# Recognition of a bacterial phosphohistidine phosphatase by a minibinder

The target is a bacterial phosphohistidine phosphatase.

Target sequence: MDLNLFLIRHAKSSWSNPNLSDFDRPLNKRGISNAPLMGQRIRKYGLHLEKIITSPAERAKETSKLIAKEINYEPQGIDLESDLYHASREVFIKILSKQQNKTVAMVGHNPGMQGFSFWLSSEPIINFPTCGVIHIYFSLDNWTQISKNSGKVIRFEYPRMFT

Starting binder sequence: MEEYYQRLRKAKNKDEIVAVLAEMIKEYRPLGKEGRIDSHIVFNSYINDTEDPMPPELVASLRASFEAILNA

In silico complex, binder last:
């Protein structure tokens, strides 16, 4: 069986309004331009994303919606998962292990997301920029079988590569 | 990892940042290679997630301090 995971760090957010909570900080202008760009990259990979799960933080939700538009994924089908807000590596493991779709994207925050990527593959991606995309492949029957080093990083792309 | 990242985000000056980095690296050092990678992940997450670009000399100073502590 072939399982595919896309780990997507939320796009660049704005710090311009000091009265907003961290949860409510929106994307900045760079983030708004970068998220569709990376959505177009994902579309070119030739895989059908069956499930998008996102932190409900505004910046992650906006990133998810902008990417969904580029890959023709219905925005109402985006799964808002409150536990992904500043989630630890262990929380990422728990959420992914319950998924039944074979091609899943998770949109969230560092350092937990990058730590999760390292746990899955031992690939030393040390710098994971905002709106970066890590694509991990697994030769597994289902997500309950994920374990340390069970995945292989197929590609790692980020906005600066294309701008 | 999240606790140290949030403490870095709340630090008010370079001295506080360096103190958090030192504490994190001390905790992670016994974990060997995995601890070194986790230390890099937390630091780089912080540097990339701050407000609009830090002055380049501040970034360079923080990277130098991180490397010095990491390799001590």

All structures and binding outcomes described here come from computation, and none has been measured.

## The surface around target P111

The first trial makes the substitution I41L in the binder's third helix. The variant is predicted to engage the target far less strongly than the incumbent, the best design so far, which here is the starting sequence. I41 rests against target P111 and Q114, whereas the leucine variant cannot be placed on the target with confidence. Leucine is just as large and hydrophobic but branches farther from the backbone, so the site probably depends on shape. I41 stays.

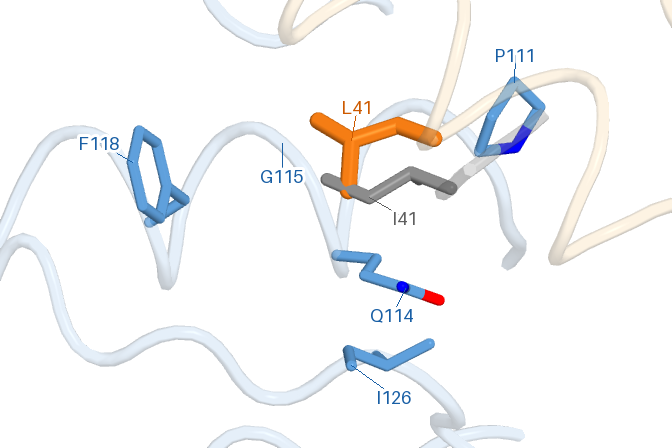
The I41L site with target P111, Q114 and F118, showing the old side chain in gray, the new one in orange and target residues in blue. Dashes in these pictures mark polar contacts in a single prediction; some don't hold up in repeat predictions, and the text doesn't count them.

The next trial combines E2M and V42F. Relative to the incumbent, the pair makes a far poorer predicted binder, and neither substitution is kept. Binder E2 lies against target H86 and hydrogen-bonds to it, while V42 touches target P111. The variant has no reliable bound arrangement. A phenyl ring may be too bulky for the valine's place, but its effect cannot be separated from that of the methionine.

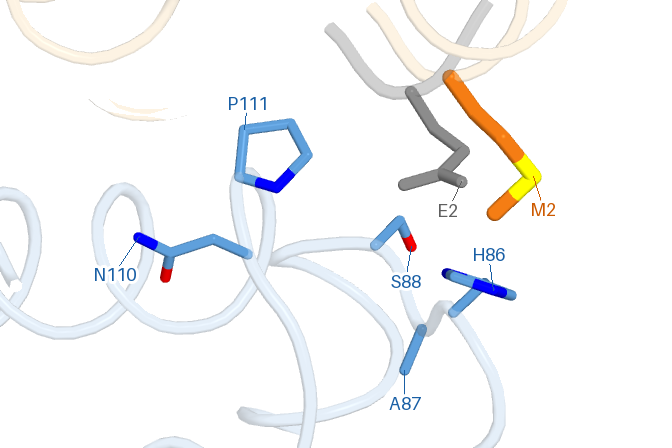
E2M near target H86, N110 and P111, with the variant laid onto the earlier design's pose.

## The W15 and F118 flanks

With V18L and T50Y together, the modelled bond with the target is stronger than in the incumbent, and both are carried forward. Position 18, in the second helix, has no steady target contact with either residue. At position 50, threonine only grazes target K12 and W15, whereas tyrosine lies against W15. Binder P53 also comes onto W15, and S45 onto target N110. Better coverage of the tryptophan is a plausible cause, though V18L may contribute from within the binder.

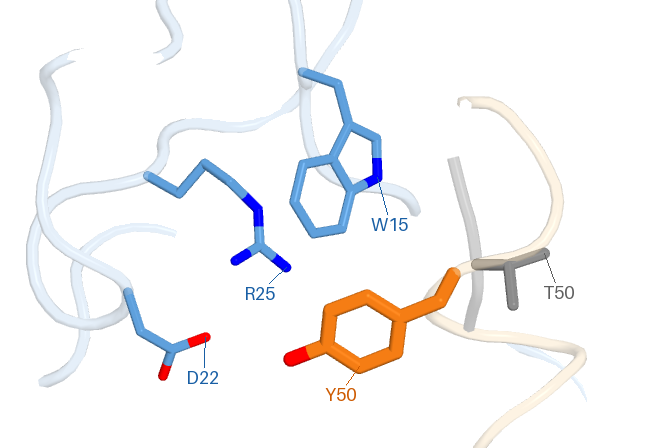
T50Y with target W15, D22 and R25.

Predicted binding strength for D52L, in the loop after the third helix, is lower than for the incumbent, so the aspartate remains. D52 forms a salt bridge with target K12, while leucine finds no lasting partner. Binder L70 gains contact with target I126, but P53 leaves W15 and E34 leaves target F118. The charge pair probably helps hold this loop against the target.

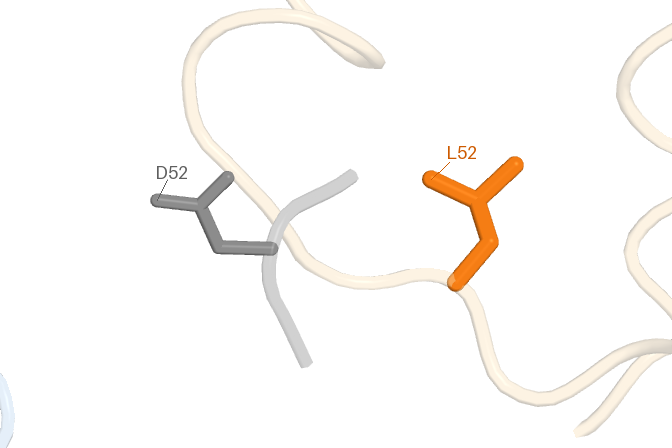
D52L, with the old binder laid onto the new pose and no target residue close enough to be drawn.

Incorporating D38L, in the third helix, is expected to boost affinity, and the variant becomes the incumbent. The aspartate, paired with target R89 in the starting design, by now merely brushes target F118. Leucine settles against that ring. A hydrocarbon side chain likely suits this neighbor better than a carboxylate, which is costly to strip of water when it has no partner.

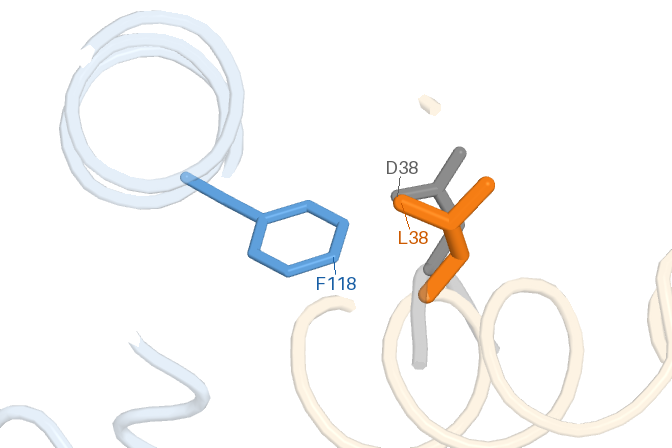
D38L beside target F118.

## Polar contacts near target H86, K148 and R9

The E2Q variant is predicted to engage the target about as strongly as the incumbent does, and is not adopted. Glutamine keeps the glutamate's contact with target H86 and adds a hydrogen bond to that residue's backbone. The negative charge therefore appears dispensable here, and the added bond brings no evident net gain.

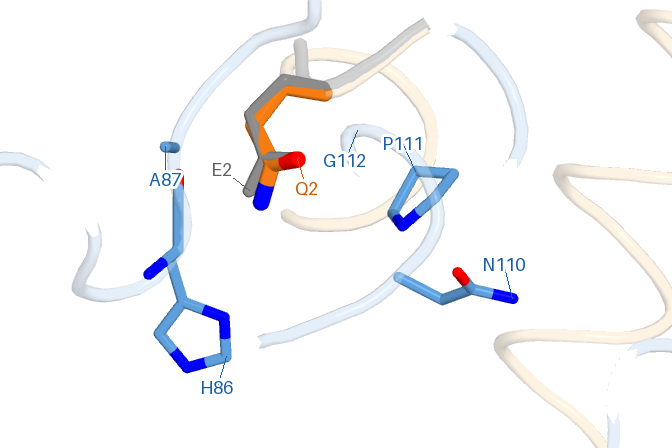
E2Q with target H86, A87 and P111.

Relative to the incumbent, E34D gives a roughly equivalent binder in the prediction, so E34 stays. Both acids, sitting in the third helix, lie against target F118. Shortening the side chain by one carbon preserves the charge and the contact, which suggests that exact reach matters little.

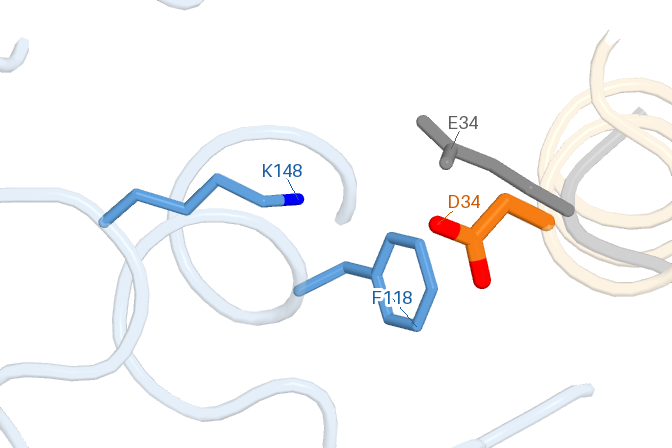
E34D with target F118 and K148.

In the variant carrying E2T and N48H, the computed bond with the target is about as strong as in the incumbent, and the pair is set aside. T2 only skims target H86 and its surroundings. H48 retains the asparagine's hydrogen bond to target N127 and backbone hydrogen bond to target K12, and adds a bond to target R9. Binder I37 also reaches target I126. The substitutions may each be neutral, or a loss at one may offset a gain at the other.

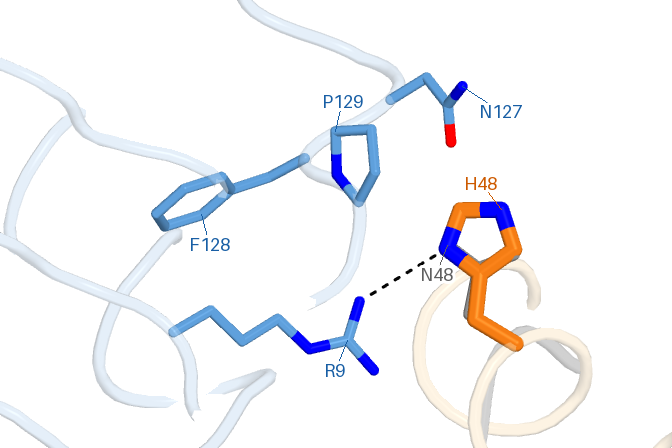
N48H with target R9, N127 and P129.

Binding strength for N48D is predicted to be higher than for the incumbent, and the substitution is kept. Aspartate gives up the hydrogen bond to target N127 but lies against target R9 and forms a salt bridge with it, while the backbone bond to K12 survives. Binder V42 also regains contact with target P111. Because asparagine and aspartate are nearly the same shape, the gain most likely comes from setting a negative charge beside the arginine.

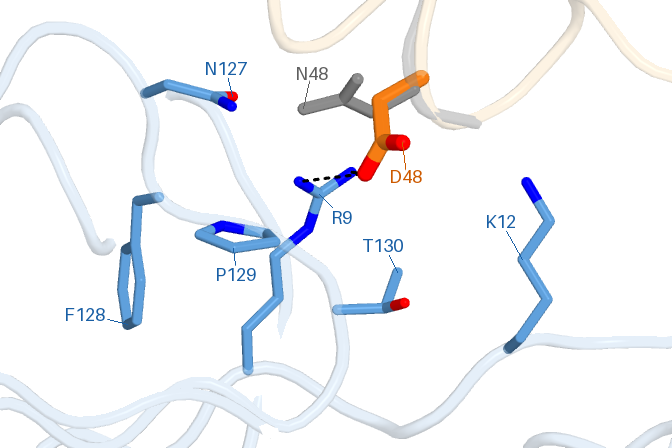
N48D with target R9, K12 and N127.

## Along the third helix and its adjoining loop

Incorporating I41D is expected to reduce affinity sharply, and the incumbent stands. The isoleucine's fit against target P111 and Q114 gives way to a complex that cannot be modelled with confidence. Burying a carboxylate against a proline ring is probably costly. Taken with I41L, the result suggests that this position needs both the hydrophobicity and the shape of isoleucine.

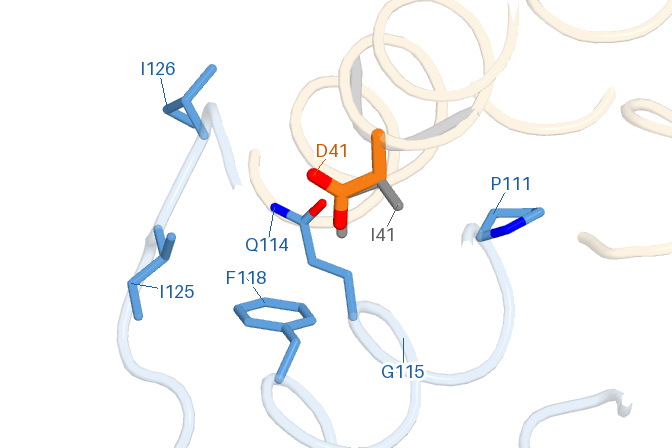
I41D near target P111, Q114 and F118, with the variant laid onto the earlier design's pose.

The variant with I37M and D49Y engages the target less strongly in the prediction than the incumbent does, and both substitutions are dropped. M37 extends the isoleucine's contact with target F118 to P124, I125 and I126. Y49 lies against target H10, W15, R25 and R59 and hydrogen-bonds to S13, R25 and R59. However, the salt bridge from D49 to target R9 and its backbone bond to W15 disappear, as does the packing of binder D48 against that arginine. The broader contact may not repay the lost charge pair, although neither substitution is tested alone.

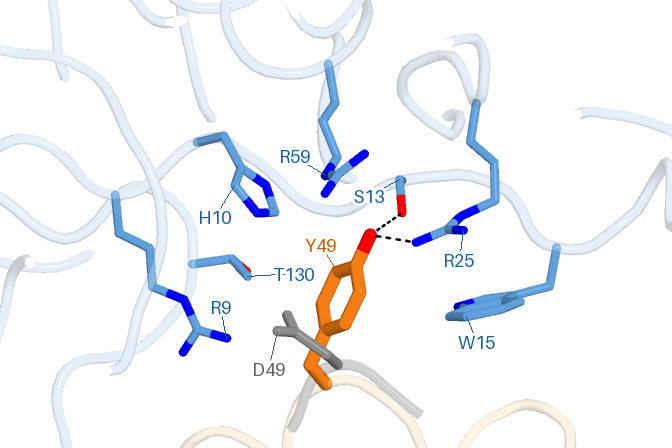
D49Y with target R9, H10, S13, W15, R25 and R59.

Relative to the incumbent, P53I makes a better predicted binder, and it is carried forward. Proline and isoleucine both touch target W15 from the loop, so the contacts alone do not explain the gain. Isoleucine may cover the indole ring more snugly, or removing proline's constraint may let the backbone settle.

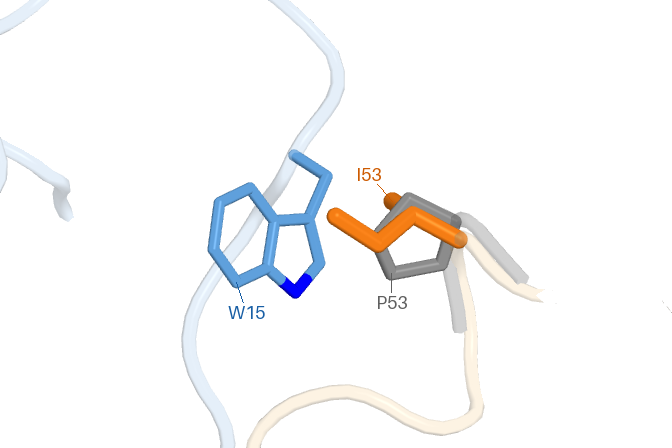
P53I beside target W15.

## The first helix and the aromatic flanks

In the E2Y variant, the modelled bond with the target is weaker than in the incumbent, so E2 is retained. Tyrosine keeps the contact with target H86 and extends to S88. Binder I37 picks up target P124, but V42 loses target P111. Since glutamine is tolerated here, the ring's bulk is a likelier cause than the missing charge, perhaps by nudging the binder away from P111.

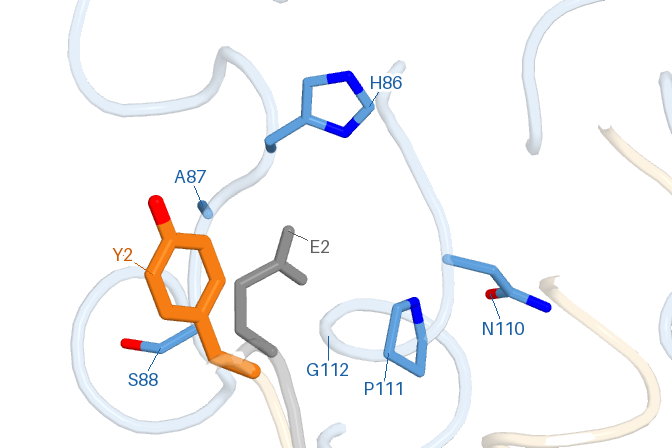
E2Y with target H86, S88 and P111.

Computed binding strength for E34A is about level with that of the incumbent, which remains in place. In the current complex E34 touches target F118 and forms a salt bridge with target K148. Alanine keeps only the first contact, while binder I37 gains target P124 and L38 regains F118. Either the salt bridge is worth little or the neighboring packing makes up for it.

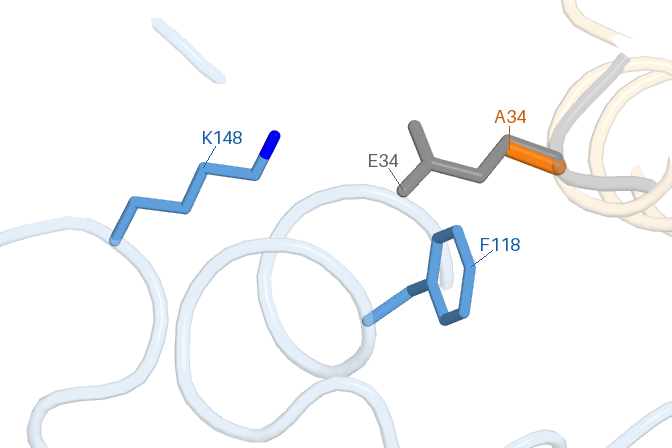
E34A with target F118 and K148.

Incorporating R9F in the binder's first helix is predicted to reduce affinity, and the arginine stays. Binder R9 lies against target D22 and forms a salt bridge with it, whereas phenylalanine holds no steady contact. Binder D48 also stops packing against the target's own R9. This position appears to need a long, positively charged side chain that can meet the aspartate.

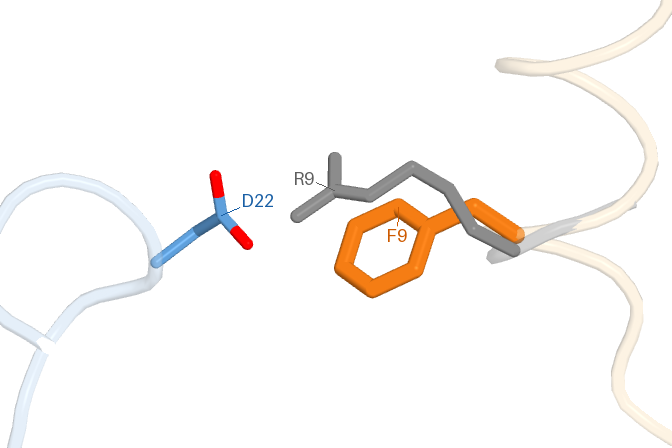
Binder R9F near target D22.

The Y50L variant is modelled as engaging the target about as strongly as the incumbent does, and tyrosine is retained. Leucine takes over the contact with target W15. Elsewhere, binder L38 touches target F118, and binder R9 comes near the like charge of target R25. A sizeable hydrophobic group seems sufficient at position 50, with no clear need for an aromatic ring or a hydroxyl.

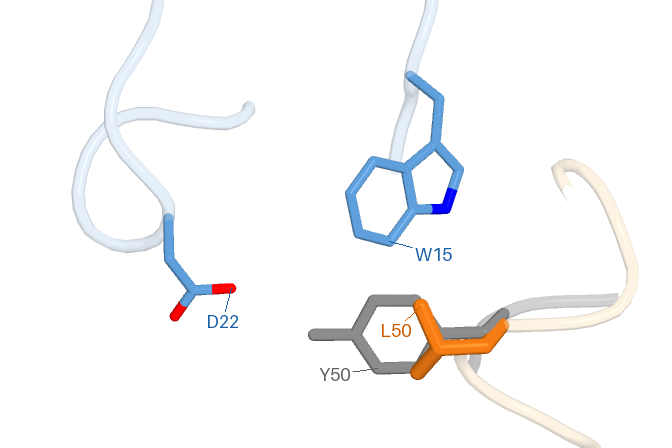
Y50L with target W15 and D22.

Relative to the incumbent, E34F yields a poorer predicted binder and is not kept. Phenylalanine still touches target F118 but cannot form the salt bridge with K148. Alanine lacks that bridge too, without penalty, so its loss is not a sufficient explanation. The large ring may simply fit badly where glutamate, aspartate and alanine are all accommodated.

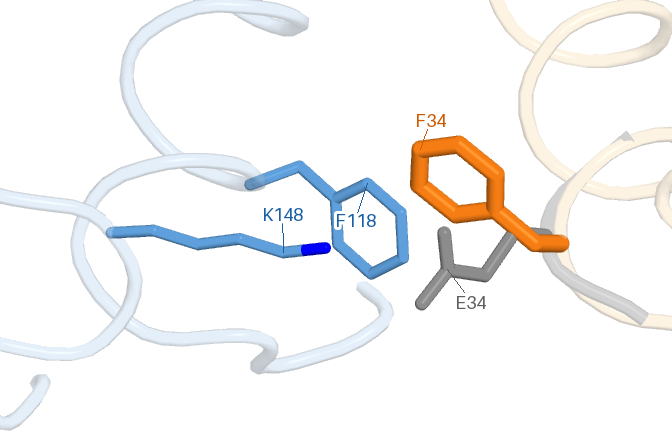
E34F with target F118 and K148.

In the I53F variant, the bond with the target is predicted to be weaker than in the incumbent, and isoleucine stays. Both residues lie against target W15, so the contacts leave the difference unexplained. With isoleucine outperforming both proline and phenylalanine, a medium-sized, branched side chain may best match the space beside the tryptophan.

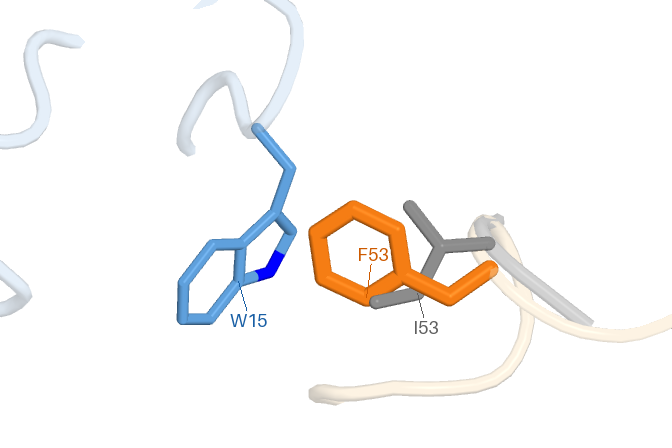
I53F beside target W15.

## The interface as a whole

The best design carries V18L, D38L, N48D, T50Y and P53I. It is predicted to bind far better than the starting design, and its interface is modelled with confidence.

Final binder sequence: MEEYYQRLRKAKNKDEILAVLAEMIKEYRPLGKEGRILSHIVFNSYIDDYEDIMPPELVASLRASFEAILNA

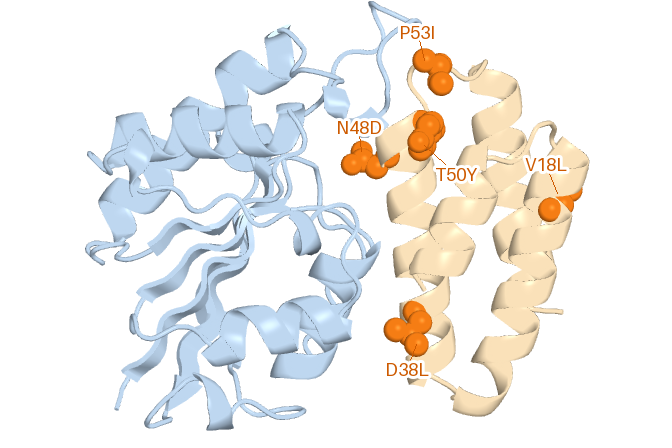
The final complex, with the target in pale blue, the binder in pale orange and the side chains that differ from the start as orange spheres.

The predictions favor a closely fitted hydrophobic center on target P111, which binder M1, Y5, I41, V42 and S45 surround. Position 41 is especially demanding, accepting neither leucine nor aspartate in place of isoleucine. Nearby, binder S45 hydrogen-bonds to target N110, and N44 to target N127 and the backbone of I126.

On the flanks, the predictions favor nonpolar side chains of suitable size. Target W15 is well served by tyrosine or leucine at binder position 50 and isoleucine at 53. Near target F118, leucine is preferred to aspartate at position 38, although its contact with the ring comes and goes and is not steady in the final model.

The favored charges each have a partner: binder D48 and D49 face target R9, binder D52 faces target K12, and binder R9 faces target D22. Replacing D52 or binder R9 with a hydrophobic residue lowers predicted binding, as does replacing D49 together with I37. The charges at positions 2 and 34 appear optional. The predictions argue against aromatic rings at binder positions 2, 9, 34 and 53, and against giving up the salt bridges to target R9, K12 and D22 for greater bulk.